Let's begin with the surface our binder covers. It is a stretch of beta strands carrying aromatic and other hydrophobic side chains, bordered by loops rich in aspartate and glutamate. It belongs to our target, an Imm33-like domain-containing protein from Acinetobacter.

Here is the target: MVAVALDSLGKIPITGIRNILEEGENISWFFYCGEFSEDDDFFKPMHISHLENYLPEVIPYLALEEGFRFVIDKQGYEDVWKEE

And here is our starting design, a helical minibinder of 71 residues: QRLFELFARIIRPEYERASAFYRGSGVAELLTPAQRERLERLIAEGAERDFVVAFRAALQENGLARYLSQF

A model of the two together, with the target as the first chain:
């Protein structure tokens, strides 16, 4: 499972955060576009098999290890880093 | 549904390190006035995640990417 802010799709930049899974968790990634929102319903769960239909831009990043984040846009901006 | 709470636990330590570095290192003096104004506004609004994203972008825009590993 991944978490996607569906109402944010189409905005820039695109942010991904590779979750560090703990016991009982199944959300492997968080993705959102534009500004982050604190609304409880900002993120929606999605099966990873559907991700390419909604956010094809993030597919090349799916092999990143737990703890990695990225921010990209459609004009060449890319920032990739790891938190421990 | 606790997705926000899970996400918030992941990102809070990142903001704390980034904001401490921004305030303590003197790097803010190397940014443009507009970049500083935006970053200060994000701090004042409590927009922790947007601050981290904007600060990292500001460092890269000013050729200061070497500082990204410092926090």

The binder lays its first and third helices against that surface. In each round we compare a variant with the best design so far, which I'll call the parent. Keep in mind that every structure and outcome here is predicted by computer, and none has been measured.

## Round 1: L6F/R17V

We start with L6F/R17V in helix 1, and the variant ranks far worse. In the parent, L6 rests against the target's F30, and R17 forms a salt bridge with the target's E83. The variant can't be placed on the target with confidence, so we have no new contacts to read. The added bulk, the lost charge or both could be responsible.

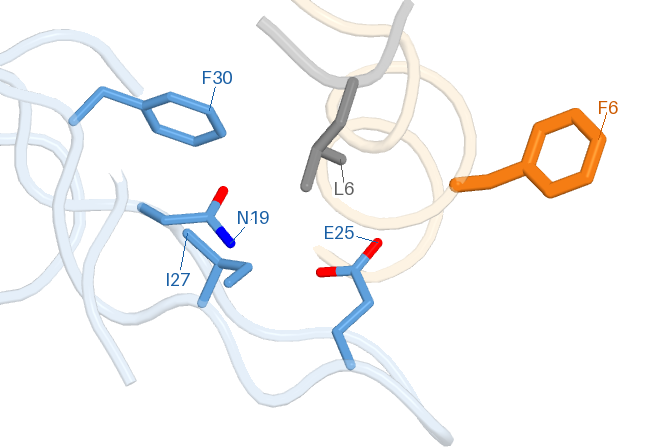
L6F is laid onto the parent's pose near target N19, E25, I27 and F30, with the old side chain gray, the new one orange and target residues blue. Throughout, dashed lines are the polar contacts of just the one model drawn; a bond that most other predictions lack is treated as absent in the text.

## Round 2: L6F

Now take L6F alone: predicted affinity is far lower. Again there is no reliable pose, so this change is damaging even with R17 in place. Perhaps the space beside the target's F30 fits a leucine but can't take a larger, rigid ring.

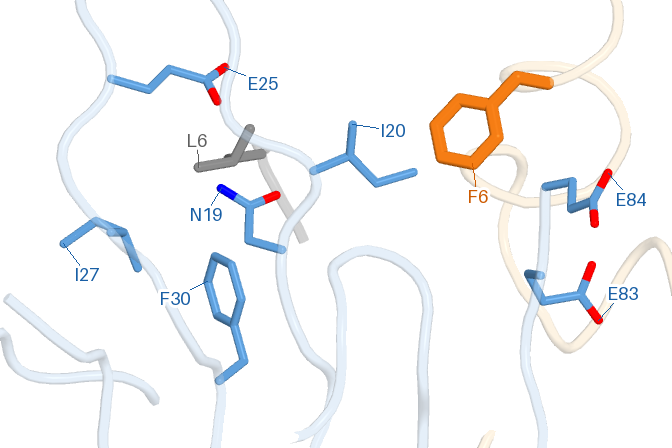
L6F is overlaid on the parent's pose, with target residues including N19, I27 and F30.

## Round 3: D50L/V53D

Over in helix 3, D50L/V53D comes out far behind in the prediction. The parent's D50 hydrogen bonds to the backbone of target F36, despite sitting near the like-charged target E35, and V53 touches target V71. Leucine can't make that hydrogen bond, and aspartate brings a charge to a hydrophobic contact. Either might explain why the variant finds no convincing position.

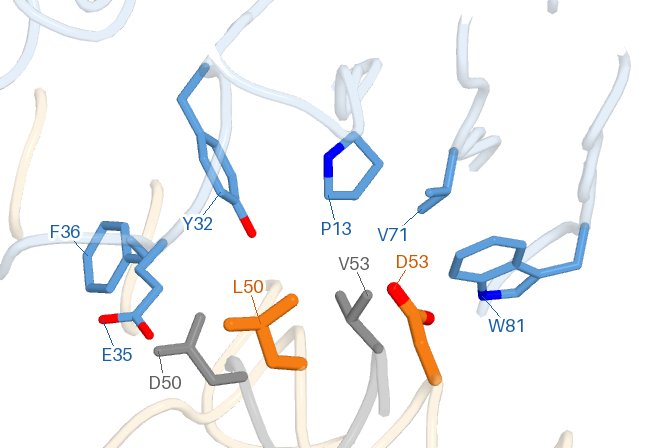
D50L/V53D is shown with target Y32, E35, F36, V71 and W81.

## Round 4: L6K

With L6K, the predicted effect is strongly negative. A flexible, charged side chain replaces the leucine against target F30, and the binder's placement becomes uncertain. Since phenylalanine also fares badly, I'd infer that both shape and hydrophobicity matter here.

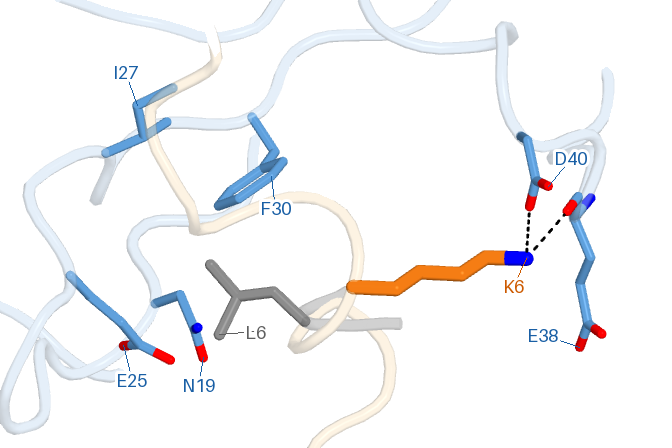
L6K appears with target residues including N19, E25, I27 and F30.

## Round 5: L3Q

L3Q, near the start of helix 1, ranks far worse. The parent's leucine nestles among the target's A3, I27, F30, F43 and K44. The variant gives no trustworthy pose, but a polar amide plausibly suits this largely hydrophobic pocket poorly, because burying it means giving up hydrogen bonds to water.

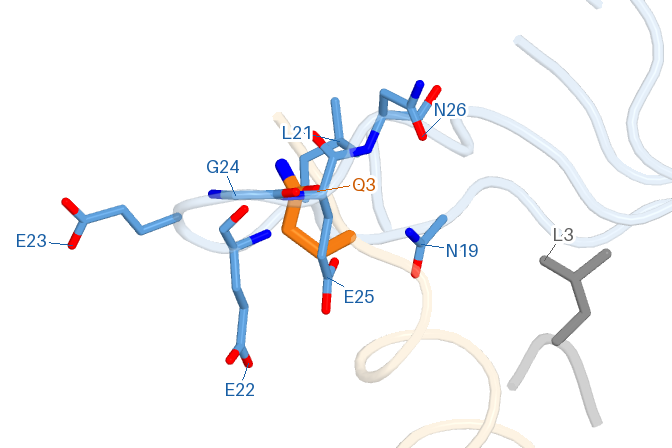
L3Q is laid onto the parent's pose, with target N19 and L21 through N26.

## Round 6: L3F/F7V

For L3F/F7V, predicted affinity is much lower. The binder's F7 sits one turn beyond L3, against the target's I17, F30, Y32, F36 and F43. Both replacements are hydrophobic, yet no dependable complex emerges. That suggests size and shape count too, although we can't separate crowding at position 3 from a gap at position 7.

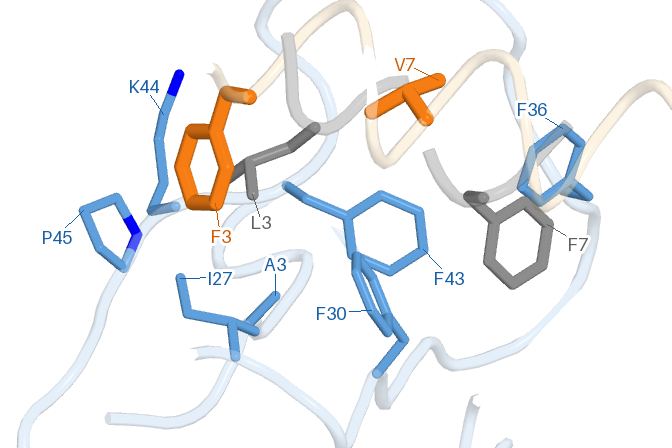
L3F/F7V is drawn with target residues including A3, I27, F30, F36 and F43.

## Round 7: F4T/A57R

Next is F4T/A57R, which comes out far ahead in the prediction. In helix 1, threonine keeps the phenylalanine's contacts with target F36 and E38 and adds a hydrogen bond to the backbone of target D39. Nearby, the binder's Q1 gains a backbone hydrogen bond with target D40. In helix 3, arginine keeps the alanine's contact with target Y77 and adds a salt bridge to target D73.

Both changes offer polar partners to acidic loops, and either could account for the gain. This variant becomes the parent.

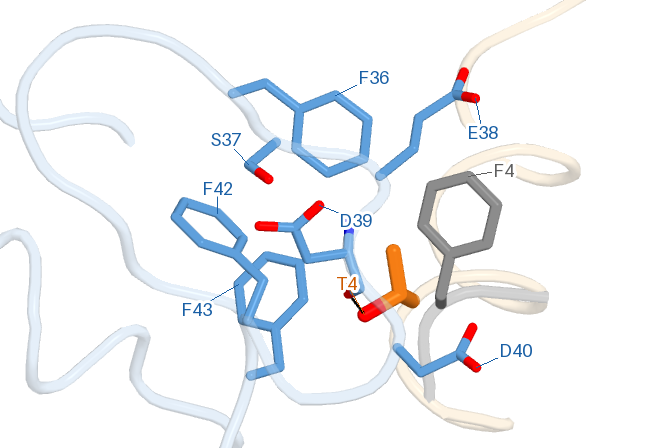
F4T is shown beside the target loop containing F36, E38, D39 and D40.

## Round 8: E14D/R57E

E14D/R57E has a strongly negative predicted effect. In the parent's first helix, E14 forms a salt bridge with target R69 and a hydrogen bond with target W81. Aspartate has less reach, while glutamate at 57 would face target D73 with a like charge. Both are plausible costs, but the variant's pose is too uncertain to tell us more.

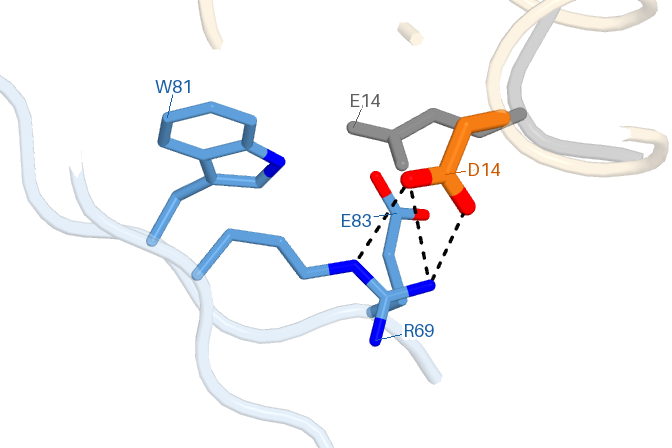
E14D is shown with target R69, W81 and E83.

## Round 9: F7I/I10T

Back in helix 1, F7I/I10T ranks far worse. The binder gives up the ring that meets the target's aromatic cluster, and I10, which leans on target F30, becomes smaller and more polar. We get no credible placement, and I suspect lost hydrophobic packing at one or both positions.

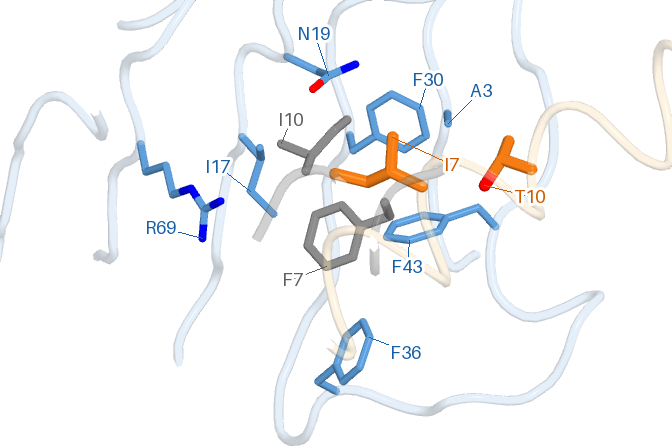
F7I/I10T appears with target residues including I17, N19, F30, F36 and F43.

## Round 10: R2S

With R2S, in the binder's opening loop, predicted affinity is higher. The arginine has no consistent partner, whereas serine touches target D40. The binder's T4 now also touches target D39 and D40 and hydrogen bonds to the D40 backbone, while Q1 lets go of that residue. A small side chain may let this end of the binder settle against the loop. We carry R2S forward.

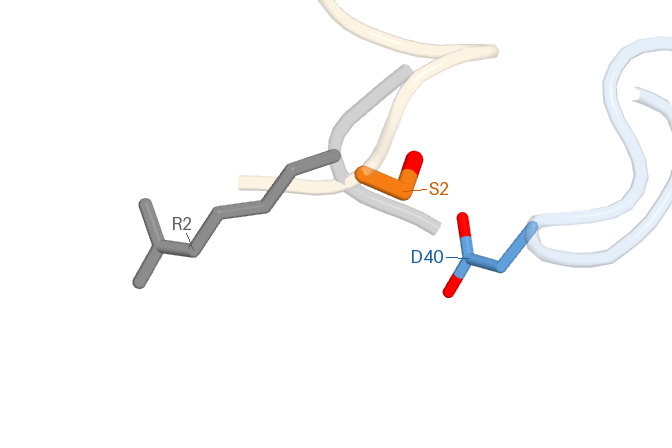
R2S is drawn beside target D40.

## Round 11: F7D

F7D falls far behind in the prediction. It puts a short, charged side chain where the ring meets target I17, F30, Y32, F36 and F43, and the complex is no longer well defined. Lost packing and the cost of burying a carboxylate are likely reasons.

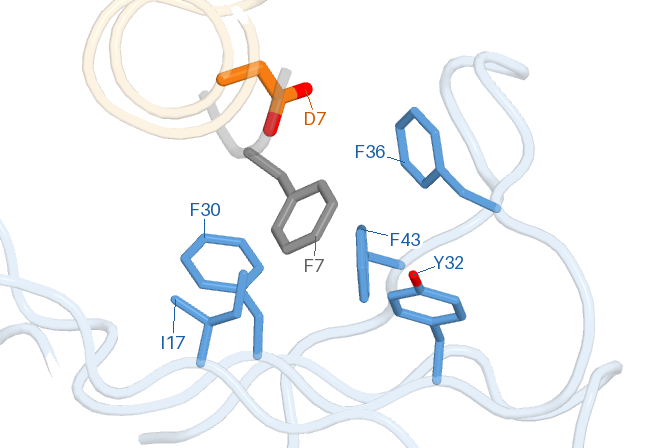
F7D is overlaid on the parent's pose among target I17, F30, Y32, F36 and F43.

## Round 12: I10S

What about I10S? Predicted affinity is far lower, and the binder has no reliable placement. Serine is probably too small and polar to replace isoleucine against target F30, so even a modest-looking contact can matter a great deal.

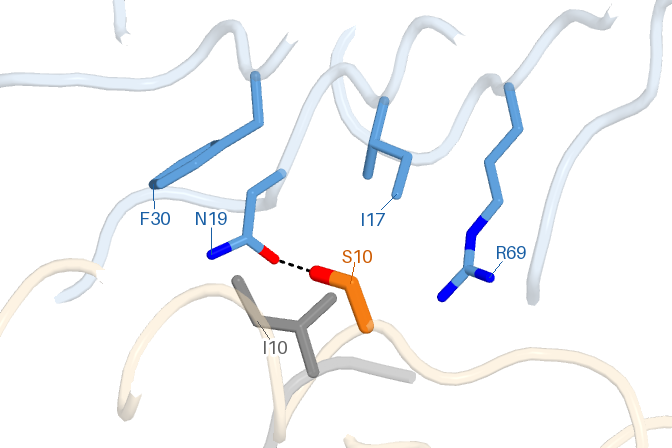
I10S is shown with target I17, N19, F30 and R69.

## Round 13: R49A

R49A, in helix 3, ranks better. The parent's arginine touches target F36 but also lies near the target's positively charged R69. Alanine keeps the F36 contact without the charge, so relief of repulsion is a reasonable explanation. R49A joins the parent.

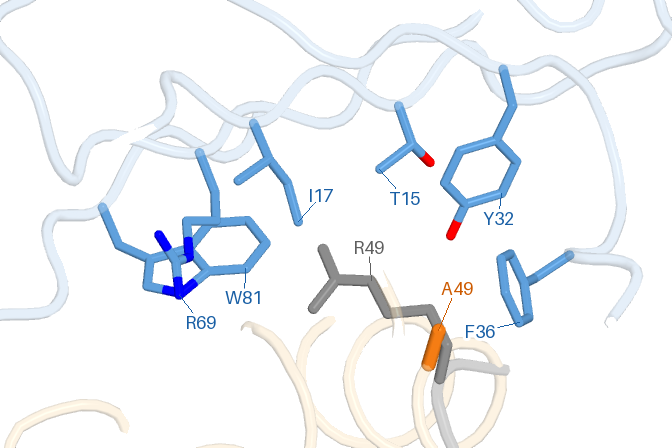
R49A appears with target residues including I17, Y32, F36 and R69.

## Round 14: E14D/D50M

For E14D/D50M, the predicted effect is strongly negative, and this time we have contacts to inspect. D14 keeps the salt bridge to target R69 and stays near the like-charged target E83, but loses the hydrogen bond to target W81 and the packing against W81 and E83. M50 still touches target E35, now without repulsion, but loses the hydrogen bond to the backbone of target F36.

The binder's I10 also picks up target N19. The losses seem to outweigh these gains, though we can't divide the cost between the two changes.

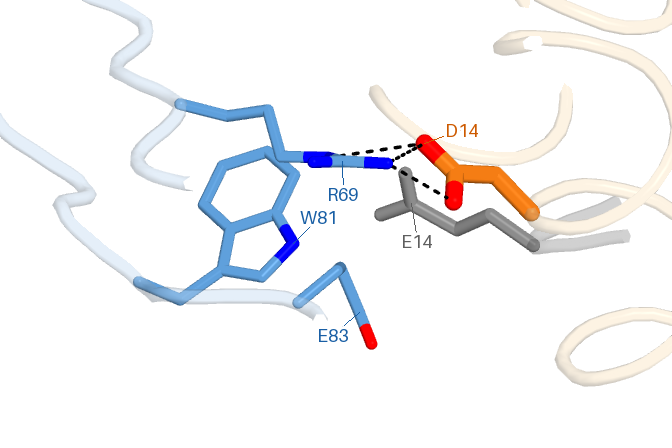
E14D is drawn alongside target R69, W81 and E83.

## Round 15: F7L/R56A

F7L/R56A ranks far worse than the parent. Leucine offers the target's aromatic cluster less surface than F7 does, and alanine can't reproduce R56's salt bridge to target D79 or, presumably, its contact with target W81. With no dependable pose and two changes at once, the cause remains open.

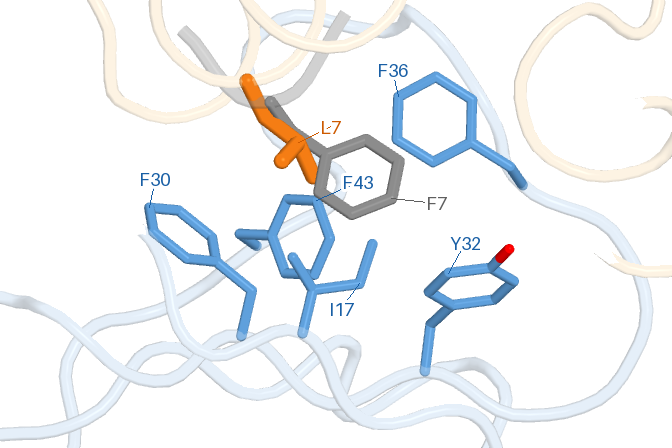
F7L is shown among target I17, F30, Y32, F36 and F43.

## Round 16: S2A

S2A leaves predicted affinity about the same. In the current parent, serine touches and hydrogen bonds to target D40. Alanine does neither, and the binder's T4 loses its hold on D40 too, but the binder's E5 is no longer near that like charge. These effects may cancel, or the gain from R2S may come mostly from removing arginine. We keep serine.

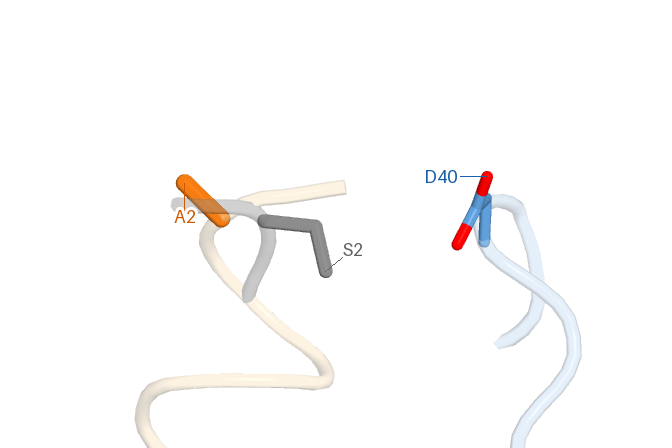
S2A is shown next to target D40.

## Round 17: I11M/A47N

I11M/A47N comes out ahead in the prediction. In helix 1, isoleucine only grazes target I17, while the longer methionine rests against it. In the loop before helix 3, alanine has no regular partner, while asparagine touches target F36 and hydrogen bonds to its backbone, as the binder's A49 loses its F36 contact.

Helix 2 joins in as well: R38 and R41 form salt bridges with target E35, although the binder's E45 comes near that same negative charge. We can't credit either change alone, and we keep both.

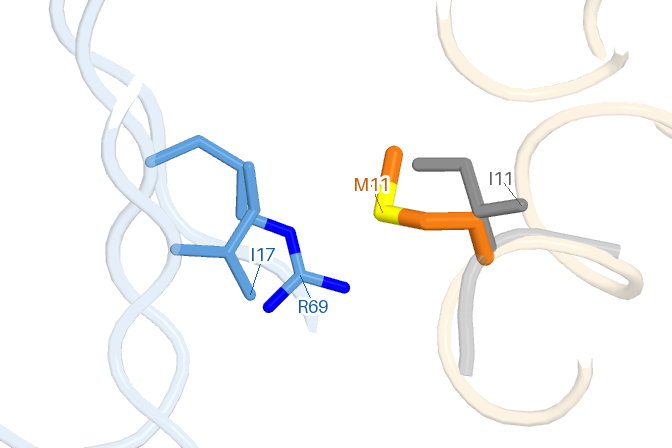
I11M is drawn with target I17 and R69.

## The resulting design

That variant is our best overall. It carries R2S/F4T/I11M/A47N/R49A/A57R and ranks far better than the start, with a confidently predicted interface.

Here is its sequence: QSLTELFARIMRPEYERASAFYRGSGVAELLTPAQRERLERLIAEGNEADFVVAFRRALQENGLARYLSQF

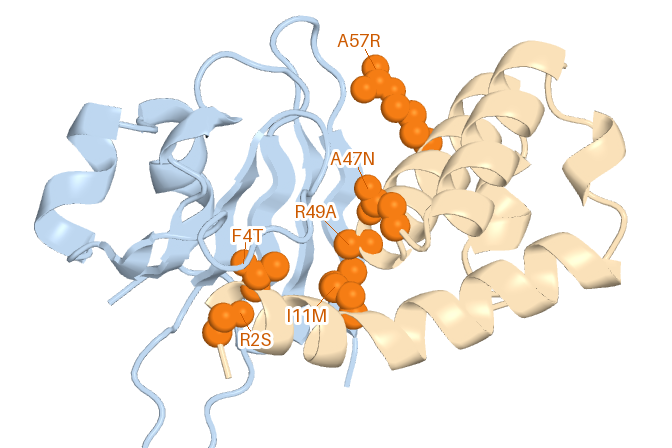
The whole final complex shows the target in pale blue and the binder in pale orange, with side chains that differ from the start as orange spheres.

So what does this target want? At the center, the predictions favor a closely fitted hydrophobic face on helix 1: leucines at 3 and 6, phenylalanine at 7 and isoleucine at 10, covering target F30 and its neighbors. Every variant that alters one of these ranks far worse, though several carry a second change. Methionine at 11 appears to extend that face over target I17.

Around it, the predictions favor polar side chains with suitable reach and charge. The binder's E14 spans target R69 and W81, and its arginines at 56 and 57 pair with target D79 and D73. Its T4, N47 and D50 hydrogen bond to the backbone of the target's acidic loop. The evidence for these comes from paired changes, so hold each assignment loosely. Single changes support serine or alanine at 2 and alanine at 49.

Going by the predictions, avoid making the hydrophobic face polar or resizing its side chains, avoid shortening or stripping away the polar partners around it, and keep negative charge away from target D73. And acidic as this target is, positive charge needs careful placement: the models favor arginine where it reaches a carboxylate, and a small residue at 2 and 49, where arginine lacks a partner or sits near target R69.